An exposed β-strand poses an awkward chemical problem. Its backbone offers hydrogen bonds to almost any strand that lines up beside it, so recognition must come from side chains that suit the greasy and charged patches around it. The target here was LptA, a lipopolysaccharide export protein from an unclassified Marinomonas, and the binder was a 77-residue miniprotein. All structures and binding outcomes below came from computer prediction, not from measurement.

Target sequence: MNKIVNFLLLAGCIASASTSFALPEDYQKTIDIEADSAFIDNEKGNAIYIGNVNVSQGSILISADKLTITSSNSNKKYDKIYAKGTDKKVANFSQQLDIKGDMIISRGTKIFYDSTLSILEVEGAGYIKRGEDEITADFIRYDMTTGTFEAKRNQSGRVSMTLQPQSNATKAE

Starting binder sequence: MRPDEEVFLHNTVEEAEEFVRKMVEEARKAGAEVLEPAPGVVYIIYIDEEGERYLEVFTIQRLSGGRALLVIDKFKN

Modelled complex:
């Protein structure tokens, strides 16, 4: 299949060039963690950090009172981060999203970040701001791959969204 | 009285519509009753494992710029 082989070689080159600007570079970077104490269980693939926890990975910044890092596979790099605040100081997450300087800024009692699935979840007085869009709810999930927000409340909660109107001005893109 | 509520902000109406189509497919596979009274509106009626009866109402609201809100209201009956 000579035509198929040539197509695959060409597609490989084009694919590399096409994806360079959109690569999720942050989760390919080293994870740096500072905390008052740490408890590492290599057999279970867990690490627990307690007290004034600060995490950085590229542009990703996480602050919390307690943080647990786990892996999808105990012999693989950690890819799941569970952050928890205190009654007085919520957990925080921020990340720079694109070349325009848009940011995700989020906070809540609990924050979950999965770098493999590119998912951010916030629970407990949840707040996420992406650019000029702001969302507040008991629970918020942001899918970084699709750009979809999911916000949930029970009977006593609230969902609040402040969304910038968008025109067909994006036709310049 | 006041339902539990889930709201999705989708980048396109098509994504919201596809999400609803998948939910309807799963609901019918699970034996739930599905009603589609109008474009962009779906009712799903089911009984959970504990015997509680629910109505879920799916509504798609179009936003400017081609974005959509999918609102899911869950009523216990």
């Amino acid at each position: 299949m000579n035509k198929i082989v040539n197509f695959l070689l060409l597609a490989g080159c084009i694919a590399s060039a096409s994806t360079s600007f959109a690569l999720p570079e942050d989760y390919q970077k080293t994870i740096d963690i500072e905390a008052d104490s740490a408890f590492i269980d290599n057999e279970k693939g867990n690490a627990i950090y307690i007290g004034n926890v600060n995490v950085s990975q590229g542009s990703i910044l996480i602050s919390a009172d307690k943080l647990t890092i786990t892996s999808s596979n105990s012999n693989k790099k950690y890819d799941k981060i569970y952050a928890k605040g205190t009654d007085k100081k919520v957990a925080n997450f921020s990340q720079q999203l694109d070349i325009k300087g848009d940011m995700i800024i989020s906070r809540g009692t609990k924050i979950f970040y999965d770098s493999t699935l590119s998912i951010l979840e916030v629970e407990g007085a949840g707040y996420i701001k992406r650019g000029e869009d702001e969302i507040t709810a008991d629970f918020i999930r942001y899918d970084m791959t699709t750009g979809t927000f999911e916000a949930k409340r029970n009977q006593s909660g609230r969902v609040s969204m402040t969304l910038q109107p968008q025109s067909n001005a994006t036709k310049a893109e | 009285m006041r339902p539990d509520e889930e709201v999705f902000l989708h980048n396109t109406v098509e994504e919201a519509e596809e999400f609803v189509r998948k939910m309807v497919e799963e609901a019918r596979k699970a034996g739930a009753e599905v009603l589609e009274p109008a474009p962009g509106v779906v009712y799903i009626i089911y009984i959970d494992e504990e015997g509680e009866r629910y109505l879920e109402v799916f509504t798609i609201q179009r936003l400017s710029g081609g974005r959509a809100l999918l609102v899911i209201d869950k009523f216990k009956n």

In the starting model, the binder's first strand paired with the target's edge, with binder E5, V7 and L9 making backbone hydrogen bonds to target R153, A151 and F149, respectively. This design was the first baseline, and each variant was built on the best design so far.

The first variant combined R2->E, F8->W and L9->M. In the binder's opening loop, R2 had rested on target R153 and hydrogen-bonded to the backbone of Q155 and G157. On the strand, F8 had lain against target E150, and L9 against target F149 and L163. The set was expected to weaken binding greatly. No reliable bound arrangement emerged, so the damage could not be divided among the charge reversal and the altered hydrophobic shapes.

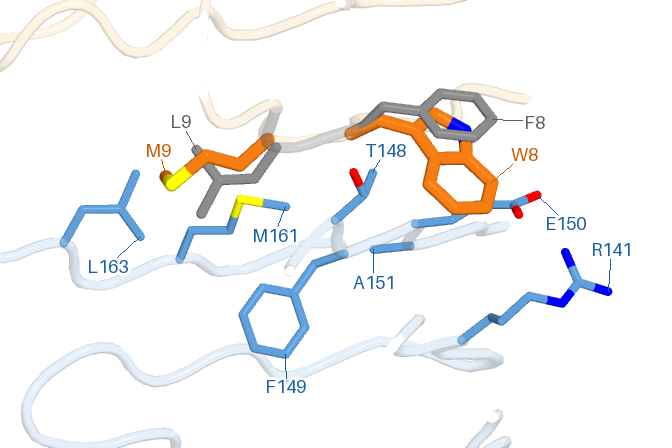
F8->W and L9->M near target F149, E150 and L163, with old side chains gray, new ones orange and target residues blue. In every panel, a dashed line is a polar contact in that particular model; a bond that most other predictions lack is treated as absent in the text.

Next came L9->P and L69->F. Binder L9 had paired with the backbone of target F149, while L69, on the fifth strand, had only grazed target M161 and L163. Were the binder to take on both, the predicted result would be a large loss of binding. The complex could not be modelled with confidence. Proline lacks an amide hydrogen and fits β-strands poorly, making it the likelier cause, although it was not tested alone.

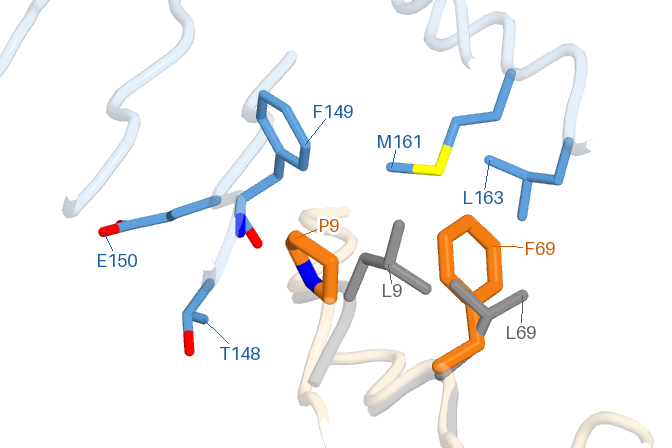
L9->P and L69->F beside target F149, M161 and L163.

R2->I was paired with S64->P. Binder R2 had reached target R153, Q155 and G157, and S64, on the fourth strand, had brushed target P165 and Q166. With these included, the binder was predicted to underperform the baseline. I2 merely leaned on target Q155, and P64 made no lasting contact. An aliphatic side chain cannot replace arginine's hydrogen bonds, which may explain the decline.

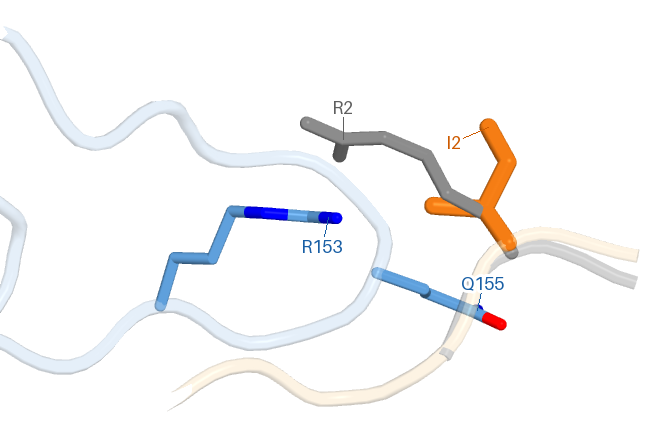
R2->I near target R153 and Q155.

Another variant carried P3->A, E6->L and R67->N. The backbone of binder P3 had hydrogen-bonded to target R153, and E6 had touched target E150 and K152. From the fifth strand, R67 had formed a salt bridge with target D133 and a hydrogen bond to the Q164 backbone. The modelled hold on the target became far looser, with no dependable placement. Asparagine is short and neutral, so forfeiting the salt bridge was one plausible cause.

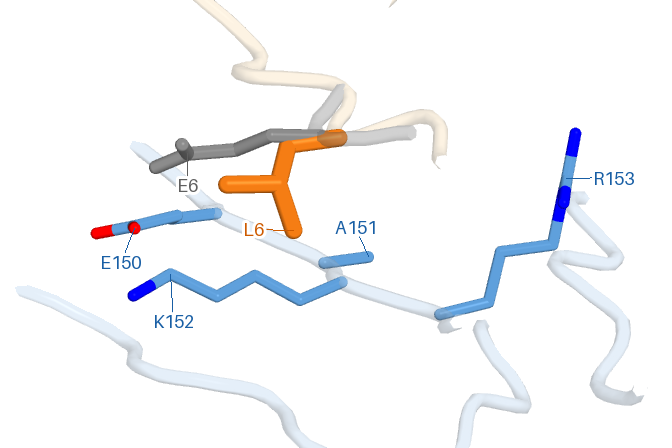
E6->L beside target E150 and K152.

E6->K was then tried with F75->Y. Binder E6 had sat close to the like charge of target E150, whereas F75, on the fifth strand, had no persistent target contact. The pair was expected to improve binding, and this variant became the baseline. K6 lay against target K152, Y75 stayed off the interface, and binder M23 gained contact with target F7. Relief of the repulsion between the glutamates was the likely benefit, though lysine formed no salt bridge.

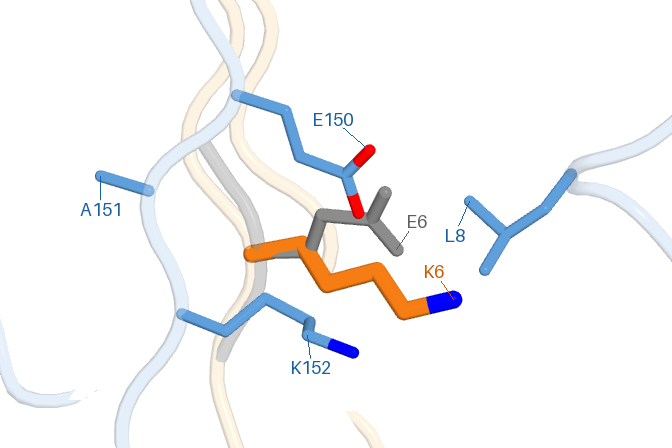
E6->K beside target E150 and K152.

The following variant made D4->H, K6->M and R67->N. Binder D4 had touched target N154 and hydrogen-bonded to the Q155 backbone, K6 had met target K152, and R67 had bridged to target D133. Adopting them was predicted to bring a large loss of binding, and no credible complex was found. R67->N had now appeared in two such variants, which cast suspicion on it, but both had also put a hydrophobic residue at position 6.

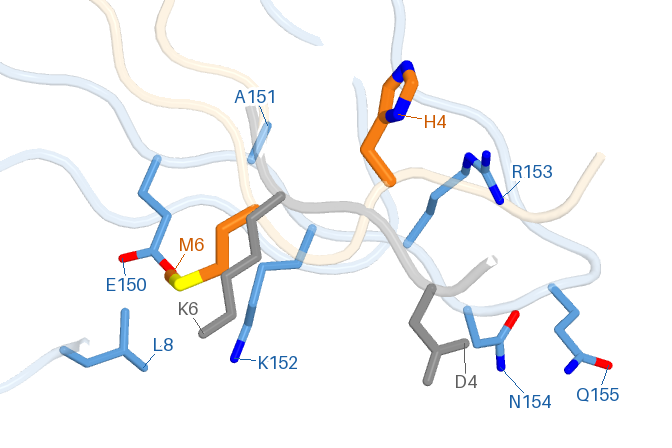
D4->H and K6->M along target K152, N154 and Q155.

R2->Y, H10->Q and A27->W came together. Binder R2 had hydrogen-bonded to the target loop at Q155 and G157, while H10 had skimmed target T148, and A27, in the helix, had skimmed target F7. A binder bearing all three was predicted to fall far below the baseline. Its position on the target was uncertain. Losing arginine's hydrogen bonds would fit the earlier results, but the bulky tryptophan might also have disturbed the helix.

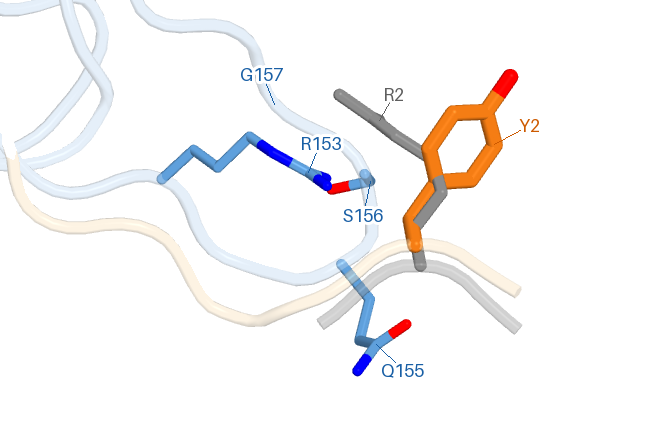
R2->Y near target R153, Q155 and G157.

The next substitutions were E5->Q, E15->Q and F19->L. Binder E5 had formed a salt bridge with target R153. In the helix, E15 had made glancing contact with target T146, and F19 had rested on target A11. The computed hold was tighter, and all three were carried forward. Q5 gave up the salt bridge but kept its backbone pairing and packing with R153, while L19 left the interface and M23 lost touch with target F7. Q15 hydrogen-bonded to the target T146 backbone, binder H10 hydrogen-bonded to target T148, and binder N11 settled against target G147. Better seating at this end of the strand probably outweighed the losses.

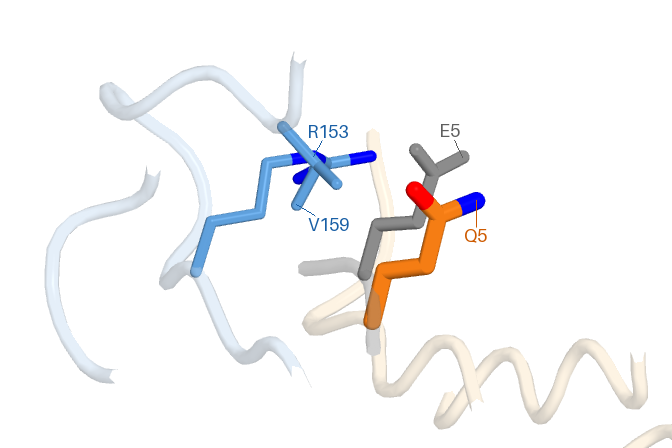
E5->Q beside target R153 and V159.

K6->T was combined with N11->D. Binder K6 had touched target K152, and N11, in the loop after the strand, had contacted target F21 and G147 and hydrogen-bonded to the T146 backbone. These were expected to leave binding about as it was, and neither was kept. T6 touched both target E150 and K152, while D11 exchanged asparagine's contacts for a salt bridge with target R130. Gains and losses may have cancelled.

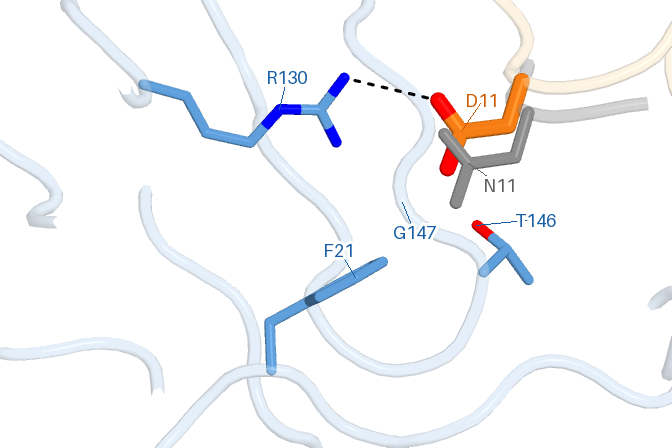
N11->D among target F21, R130, T146 and G147.

Q5->D, V7->L and H10->S all lay on the pairing strand. Binder Q5 had paired with target R153, V7 had nestled against target V159 and M161, and H10 had hydrogen-bonded to target T148. The predicted result of taking them on was a severe loss of binding. L7 kept valine's contacts, but S10 scarcely reached T148, and D5 gained a salt bridge with R153 while losing the backbone pairing. Binder R2 and D4 also shed hydrogen bonds. Aspartate is a poor strand former and may have frayed this end.

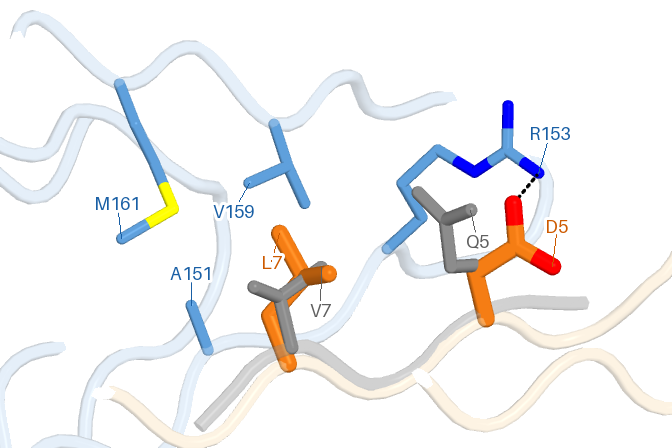
Q5->D and V7->L against target R153, V159 and M161.

L9->R was tested with G51->D. Binder L9 had been seated on target F149 and L163, and G51, on the fourth strand, had no regular contact with the target. So substituted, the binder was predicted to lag far behind the baseline, and no trustworthy complex resulted. A charge would suit this greasy patch badly, although the earlier methionine variant suggested that leucine's shape could matter too.

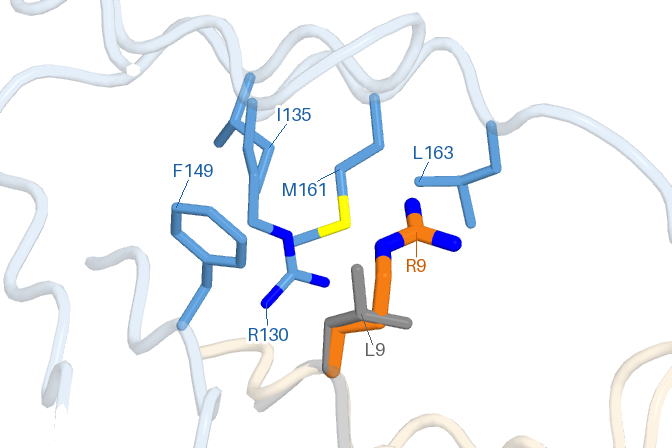
L9->R near target I135, F149 and L163.

P3->F was accompanied by E33->R. Binder P3 had offered its backbone to target R153, while E33, on the second strand, lay off the interface. The modelled grip was much looser. The binder shifted, F3 only brushed target N154 and Q155, and binder R2 lost its packing and hydrogen bonds. R33 remained out of contact. Proline's rigidity had probably held the loop where R2 could engage.

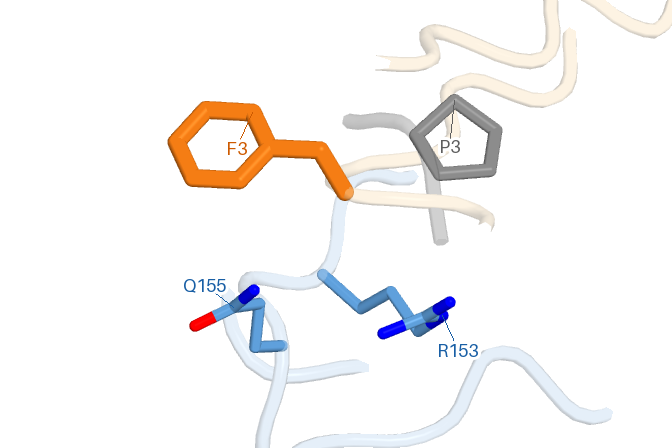
P3->F near target R153 and Q155.

A further variant introduced K6->Y, F8->I and K22->F. Binder K6 had met target K152, F8 had covered target T148 and E150, and K22, in the helix, had no stable contact. Together they were expected to weaken binding sharply. Y6 and F22 reached target L8 and L10, respectively, but the binder moved, I8 lost touch with T148, and so did the hydrogen bond from binder H10. The added hydrophobic contacts apparently did not repay the disturbance along the strand.

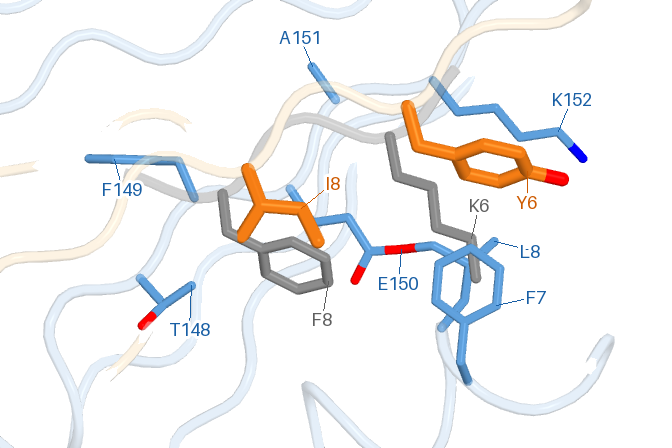
K6->Y and F8->I near target L8, T148, E150 and K152.

V7->M, F8->Y and E33->K followed. Binder V7 had contacted target V159 and M161, F8 had contacted target T148 and E150, and E33 had made no consistent contact. Were the binder to adopt them, a loss of binding was predicted. Yet M7 and Y8 kept the same partners, K33 stayed clear, and binder L69 gained contact with target M161. The contacts did not explain this result.

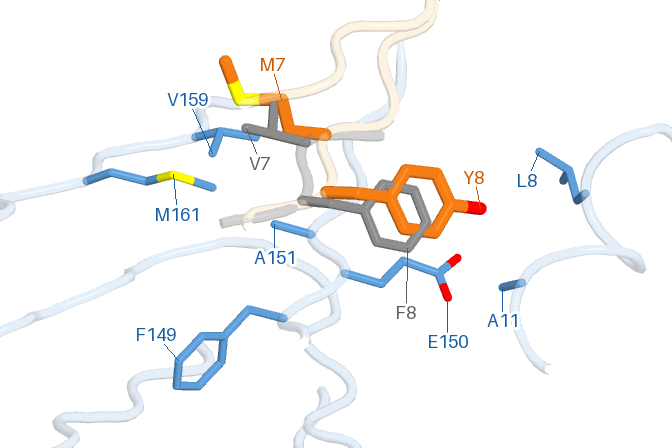
V7->M and F8->Y beside target E150, V159 and M161.

Q5->G and K6->N were joined by E56->M. Binder Q5 and K6 had leaned on target R153 and K152, respectively, while E56, on the fourth strand, had no settled partner. This binder was predicted to trail the baseline. N6 hydrogen-bonded to target E150 and M56 reached target F7 and L8, but G5 retained only its backbone pairing. The binder shifted, and its R2 parted from target R153 and Q155. Glycine's flexibility and missing side chain may have loosened this end.

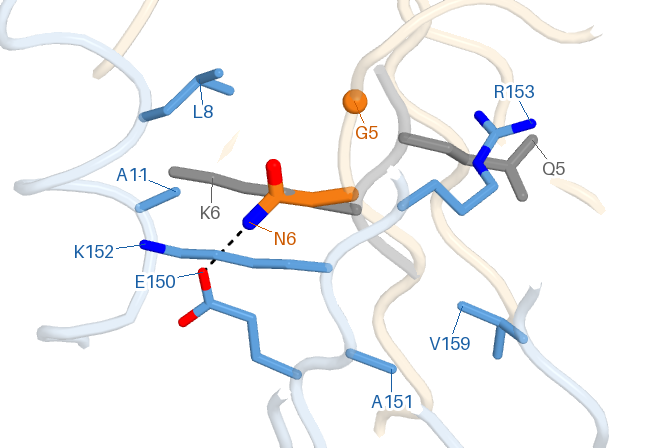
Q5->G and K6->N beside target E150, K152 and R153.

K6->T returned with L19->N and M23->L. Binder K6 had rested on target K152, and neither helix residue had maintained a target contact. The predicted hold was tighter, and this variant became the baseline. T6 again spanned target E150 and K152, while N19 and L23 stayed off the interface. Threonine favors strands, but its earlier variant had shown no gain. Either N11->D had masked a benefit there, or the helix substitutions helped indirectly here.

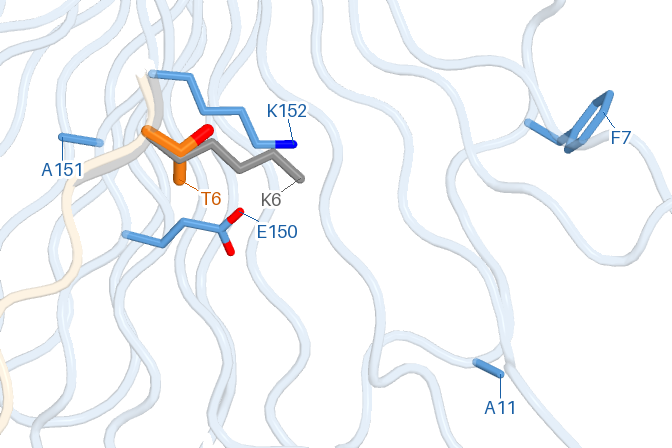
K6->T beside target E150 and K152.

This design was the best overall, with a confidently modelled interface and far better predicted binding than the start. Its net substitutions were E5->Q, E6->T, E15->Q, F19->N, M23->L and F75->Y.

Final binder sequence: MRPDQTVFLHNTVEQAEENVRKLVEEARKAGAEVLEPAPGVVYIIYIDEEGERYLEVFTIQRLSGGRALLVIDKYKN

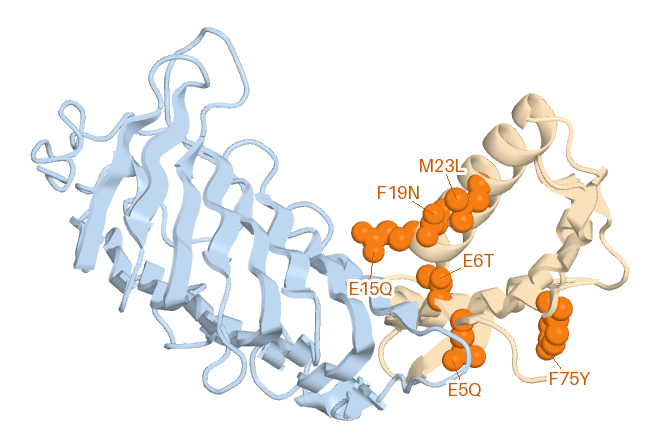
The final complex, with the target pale blue, the binder pale orange and side chains that differ from the start as orange spheres.

Because substitutions came in groups, the preferences at single positions remained inferences. The predictions favored a binder strand paired with target F149, A151 and R153, with branched hydrophobic V7 and L9 covering target V159, M161, F149 and L163. On the opposite face, they favored uncharged, polar T6 across target E150 and K152, aromatic F8 on E150, and H10 hydrogen-bonded to T148. Binder R2, P3, D4 and Q5 secured one end at the target loop beyond R153. Binder N11 and Q15 supplied amides for the target T146 backbone at the other, and R67 supplied a positive charge for target D133.

The predictions disfavored replacing either binder arginine, putting proline, glycine or aspartate into the paired stretch, and placing an acid or a large hydrophobic residue at position 6. Extra salt bridges and greasy contacts were no assurance of improvement. What this target appeared to want was a well-aligned strand held at both ends.